Side-chain requirements for a minibinder against dTTP/UTP pyrophosphatase

The target is a bacterial dTTP/UTP pyrophosphatase, an enzyme that hydrolyses nucleoside triphosphates. The site considered here is a mostly helical surface formed by two stretches of its chain, and the binder is a 78-residue protein of three helices.

Target sequence: MIYIVTSSPRRIEILRRVGIPFEIVKQGSDEPAYRGEDPAEYVKSVALKKIEKLSLPGITAGFDTAVLVDGKILGKPVDEKDAFSMLSRLSGRWHRVLTGFAIKNEHRTITDCEATDVLFSDLSADEITAYISTGEPFDKAGAYGIQEKGMLLVKRINGCFYNVMGLPMERFSVSLEKFGISRRSLLGGVYEETG

Starting binder sequence: DDYEDDRALLEAIAYAIKRGDLRGALRIARFFIPYYERKIRDRRDDDEDSEDYRYILRQLRRYEREAERELRRRRRRQ

One stretch of the site runs from target D79 to R89 and the other from S124 to S133, together setting nonpolar F84, A125 and I132 among charged and polar neighbours. The starting binder meets them with its first and second helices. All structures and outcomes are computed rather than measured, with each effect drawn from a comparison of predicted interfaces. Every variant is made from the running best, initially the starting design, and is judged against it.

Variant 1. With Y35E in place, the target is predicted to be engaged far worse than by the running best. Binder Y35, in helix 2, hydrogen-bonds to target D79 and lies against D79, E80 and K81. With glutamate there, the binder can no longer be placed reliably. Loss of the ring's packing is a likely cause, perhaps compounded by repulsion from the two target acids. Tyrosine stays.

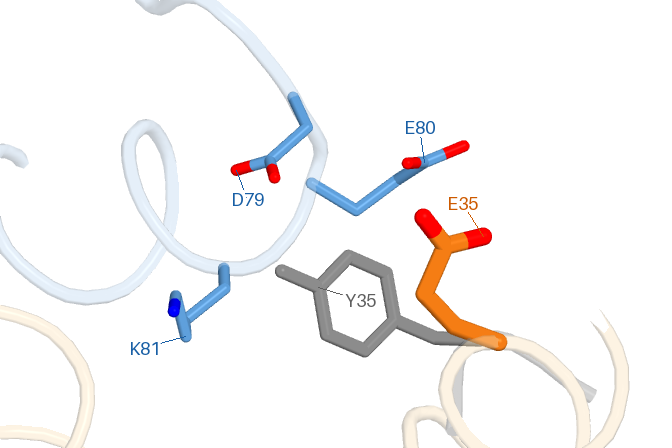
Y35E beside target D79, E80 and K81, with the old side chain in gray, the new one in orange and target residues in blue. Throughout, dashed lines are the polar contacts of just the one model drawn; the text goes by what most predictions agree on, which may be fewer bonds.

Variant 2. R38Y is a large predicted loss for binding. The arginine, in binder helix 2, forms a salt bridge with target E80, whereas tyrosine finds no lasting partner, and binder Y35 also loses its packing against E80. A neutral ring apparently cannot replace the charge pair, and arginine is retained.

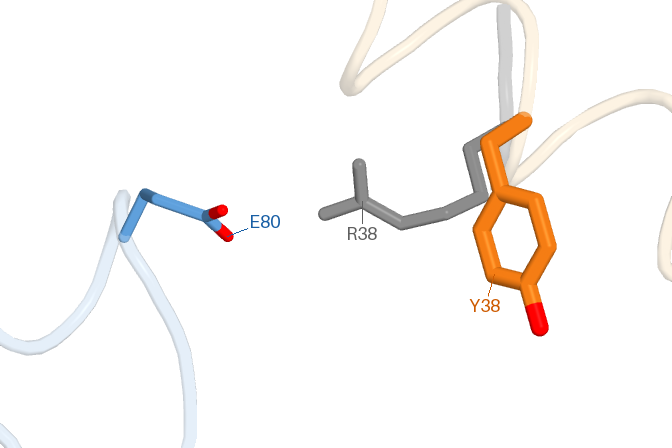
R38Y shown with target E80.

Variant 3. By the model's reckoning, the I28T variant is a stronger binder than the running best. Isoleucine at this helix 2 position touches target A125 and D126, while the smaller threonine keeps only A125. Elsewhere, binder D5 gains packing against target S85 and binder D6 against K81, and binder F31 parts from S133. A smaller, more polar side chain may let the helices settle differently, although the contacts do not establish this. I28T is carried forward.

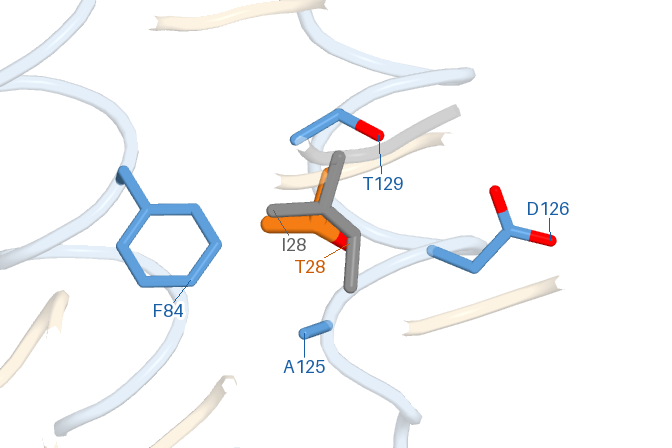
I28T among target F84, A125, D126 and T129.

Variant 4. Set against the running best, Y35R is predicted to bind far more weakly. Arginine might seem suited to target D79 and E80, but it replaces the tyrosine's hydrogen bond and packing with no dependable binding arrangement. Since both charges fail at this position, the requirement is probably the aromatic ring, possibly with its hydroxyl. The change is discarded.

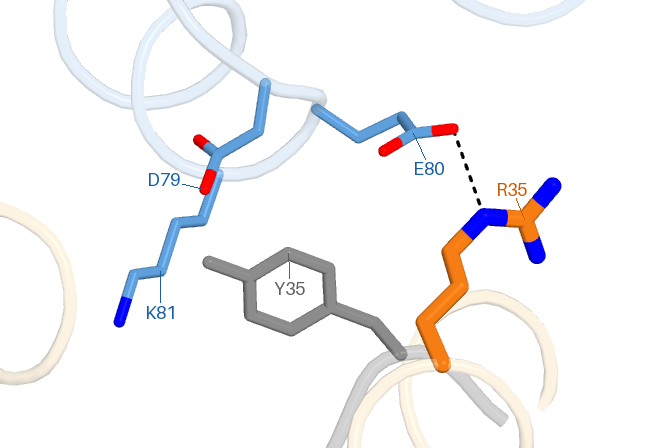
Y35R beside target D79, E80 and K81.

Variant 5. For D46G, computed affinity shows no real departure from the running best. The position lies in a binder loop, where neither aspartate nor the more flexible glycine holds a contact with the target. The change is not adopted.

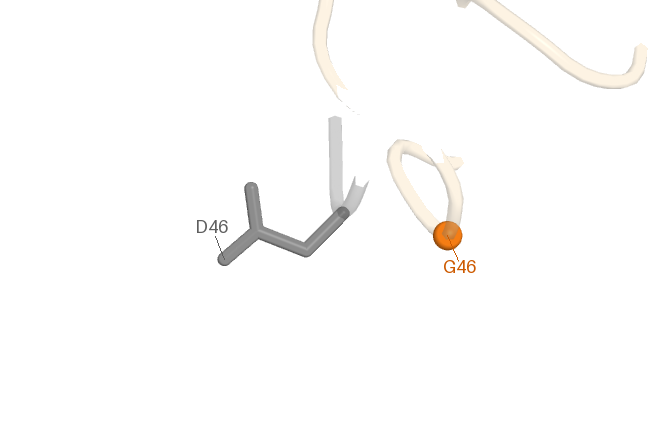
D46G, with no target residue near enough to draw.

Variant 6. With F31L in place, modelled engagement of the target is far worse than for the running best. Binder F31 reaches from helix 2 to target E80, T129 and I132, spanning both stretches of the site. Leucine is also hydrophobic, yet it yields no trustworthy complex, which suggests that the ring's breadth and flat shape matter. Phenylalanine stays.

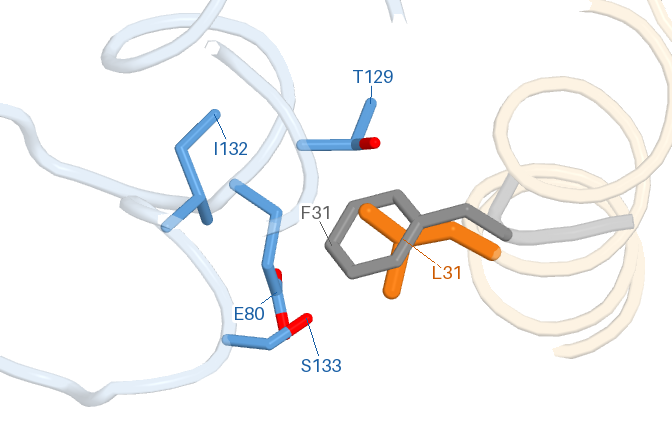
F31L among target E80, T129, I132 and S133.

Variant 7. A8I is a predicted gain for binding. Alanine in binder helix 1 makes no consistent contact, whereas isoleucine reaches target S85. Binder T28 also gains contact with target F84, although binder D6 and Y35 lose packing against K81 and E80 respectively. The larger nonpolar side chain plausibly fills space that alanine leaves open. A8I joins I28T in the running best.

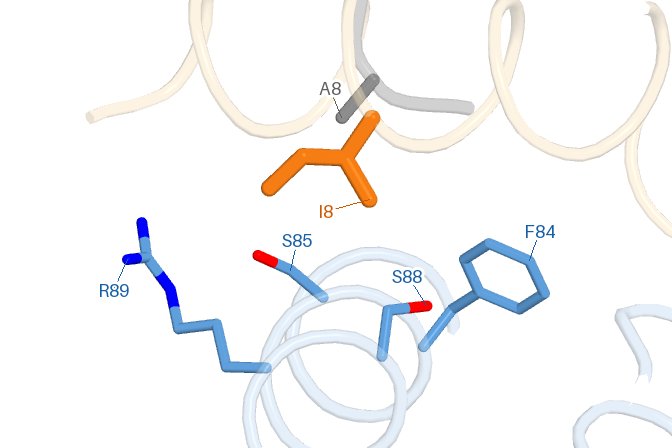
A8I beside target F84, S85, S88 and R89.

Variant 8. The model rates the G24V variant about as good a binder as the running best. Glycine in binder helix 2 only grazes target D126, while valine rests against S124, A125 and D126. Binder T28 adds a hydrogen bond to the D126 backbone, and binder Y35 regains packing against target E80. The added contacts bring no evident benefit and do not themselves explain why, so glycine remains.

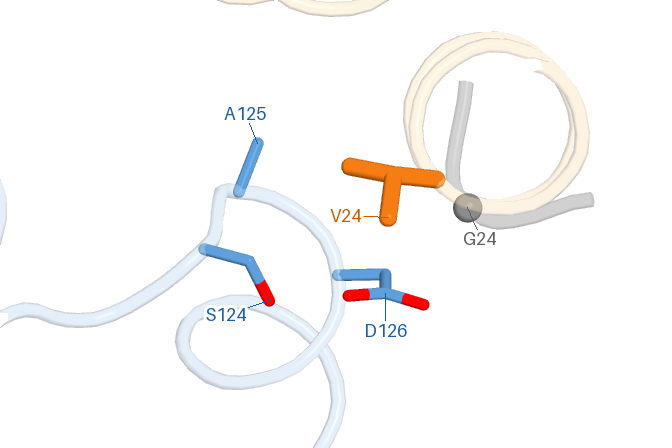
G24V beside target S124, A125 and D126.

Variant 9. R19Q and the running best are roughly equivalent in predicted binding. Neither residue at this helix 1 position engages the target steadily. Binder R27 loses its packing against target D126 at no apparent cost, and the running best is unchanged.

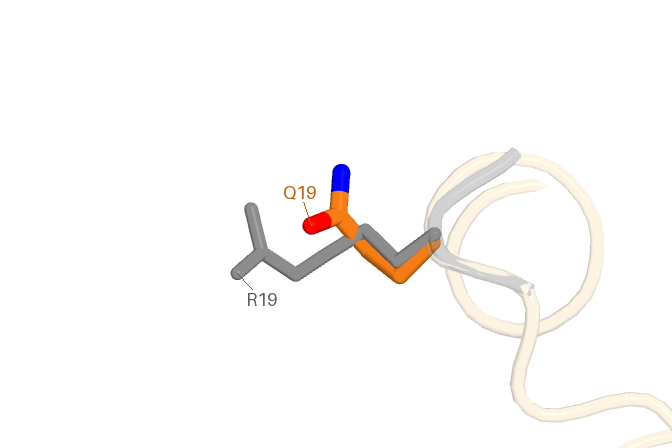
R19Q, with no target residue within drawing range.

Variant 10. The predicted affinity of Y15K is essentially that of the running best. Tyrosine at this position in binder helix 1 has no stable target partner, and lysine acquires none, which probably explains why trading a ring for a charge matters so little. The change is set aside.

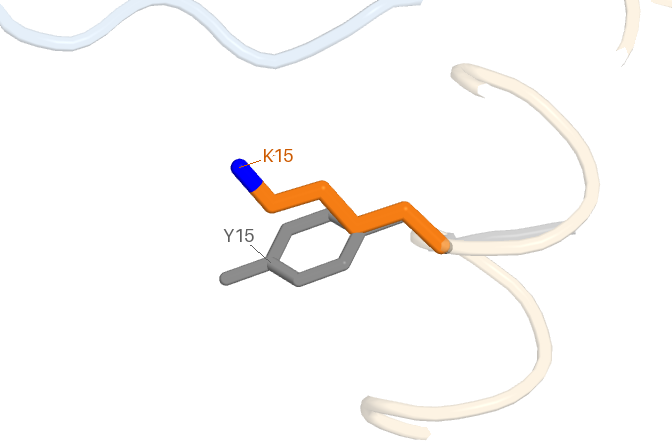
Y15K, with no target residue close enough to appear.

Variant 11. With D6G in place, the target is expected to be engaged worse than by the running best. Glycine removes the salt bridge from binder helix 1 to target K81 at this position. Binder D5 forms its own bridge to K81, but this appears not to compensate, and binder R27 loses packing against target D126. Glycine may also loosen the helix. Aspartate is kept.

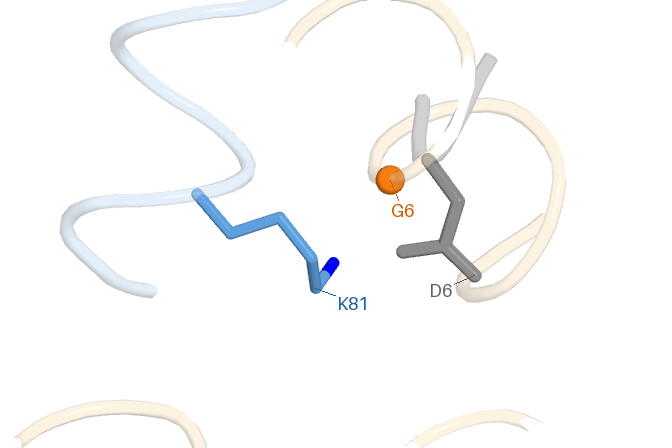
D6G shown with target K81.

Variant 12. I56V is computed to be about neutral for binding. It shortens a side chain in binder helix 3 by one carbon, and neither version maintains contact with the target. The running best stands.

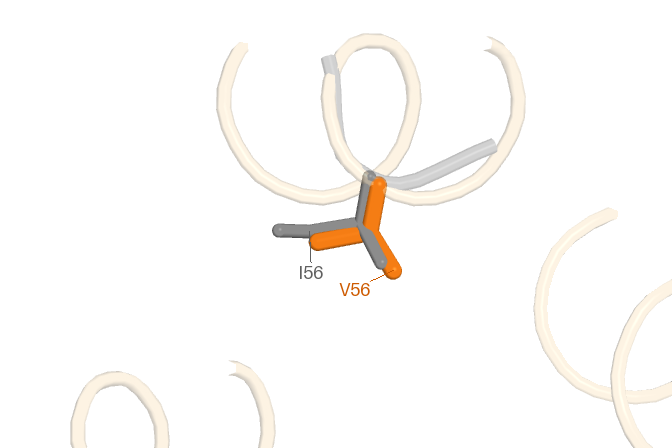
I56V, with no target residue near enough to show.

Variant 13. By the model's reckoning, the I8D variant is a far weaker binder than the running best. Aspartate gives up the isoleucine's contact with target S85, while binder D5 and T28 lose packing against K81 and F84. Alanine also lacks the S85 contact, so the size of the loss suggests a further penalty, perhaps the cost of bringing a charge into the interface or aspartate's poor fit to a helix. Isoleucine stays.

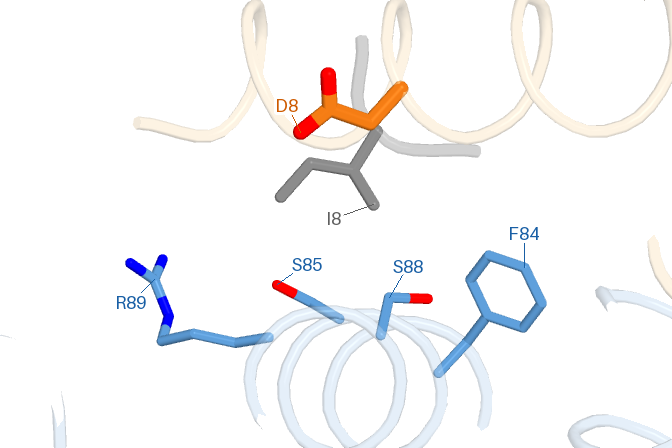
I8D beside target F84, S85, S88 and R89.

Variant 14. Compared with the running best, R74Q is about equivalent in modelled strength. Neither arginine nor glutamine at this position in binder helix 3 has a persistent target contact. Binder Y35 recovers its packing against target E80 without noticeable benefit, and the change is not kept.

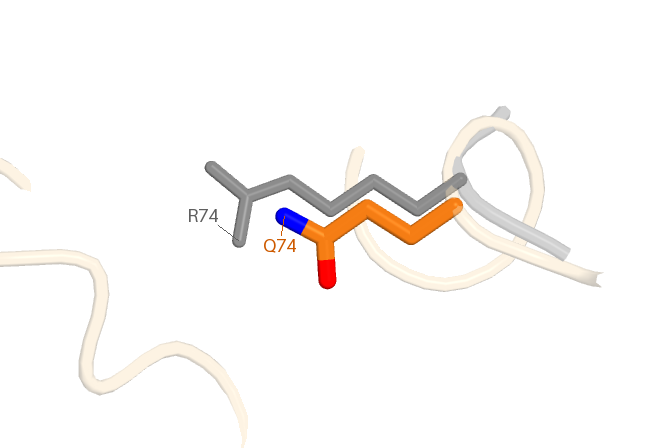
R74Q, with no target residue close enough to draw.

Variant 15. F32V is a large loss for predicted binding. From helix 2, binder F32 contacts target E80, K81, F84 and T129, and with valine no reliable bound arrangement emerges. The short, branched side chain presumably cannot cover the same surface, and it is also less suited to a helix. Phenylalanine is retained.

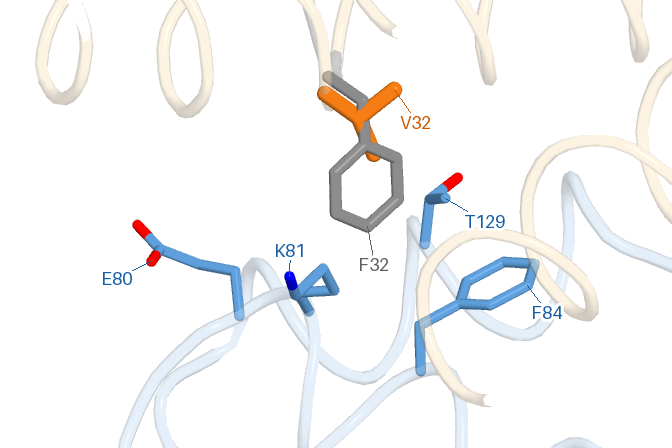
F32V among target E80, K81, F84 and T129.

Variant 16. The Y55K variant is modelled to bind about as well as the running best. This position in binder helix 3 makes no sustained target contact with either side chain. Packing between binder Y35 and target E80 again returns to little effect, and the change is not adopted.

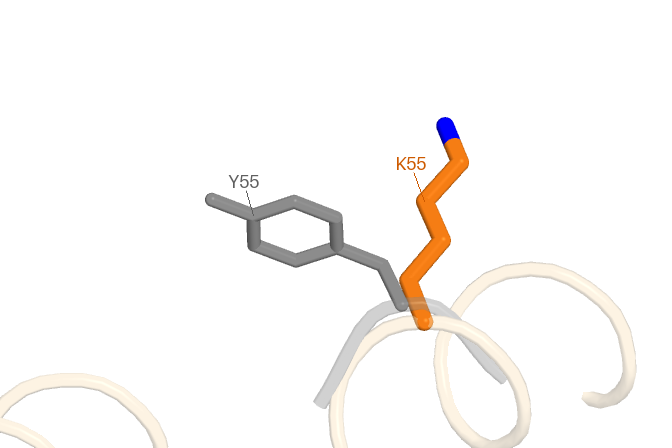
Y55K, with no target residue within drawing range.

The best design overall carries I28T and A8I. It is predicted to bind better than the starting design, and its interface is modelled with confidence.

Final binder sequence: DDYEDDRILLEAIAYAIKRGDLRGALRTARFFIPYYERKIRDRRDDDEDSEDYRYILRQLRRYEREAERELRRRRRRQ

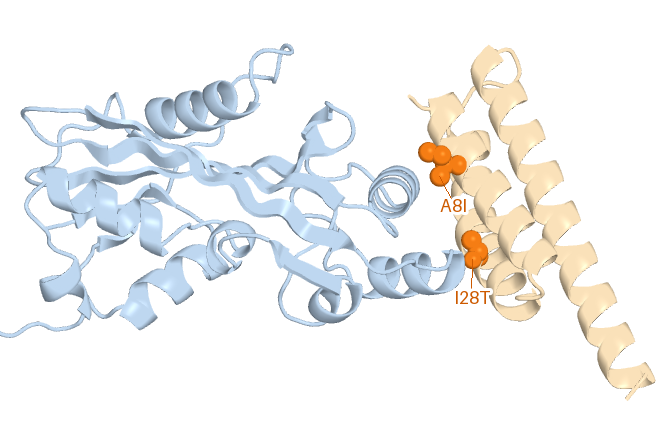
The whole final complex, with the target in pale blue, the binder in pale orange and the changed side chains I8 and T28 as orange spheres.

The predictions favor an aromatic face on binder helix 2. F31 covers target E80, T129 and I132, F32 covers E80, K81, F84 and T129, and Y35 lies against D79 and K81 while hydrogen-bonding to D79. Around these rings they favor complementary charges, particularly binder R38 opposite target E80 and binder D6 opposite K81. The final model also pairs binder D2, E4, R27 and K39 with target K81, R89, D126 and D79 respectively, and sets binder L9 and A12 against F84 and binder D5 against S85, though no variant tests these positions directly.

Two further binder positions tune the fit. Position 8, facing target S85, does better with nonpolar isoleucine than with alanine or aspartate, and position 28, beside A125, does better with threonine than with isoleucine. The changes tried at positions 15, 19, 46, 55, 56 and 74, which lack steady target contacts, make little difference, as does added packing at position 24. On these predictions, a design should avoid shrinking either phenylalanine to an aliphatic residue, placing either charge at position 35, putting an acid at position 8, or giving up the salt bridges made by D6 and R38.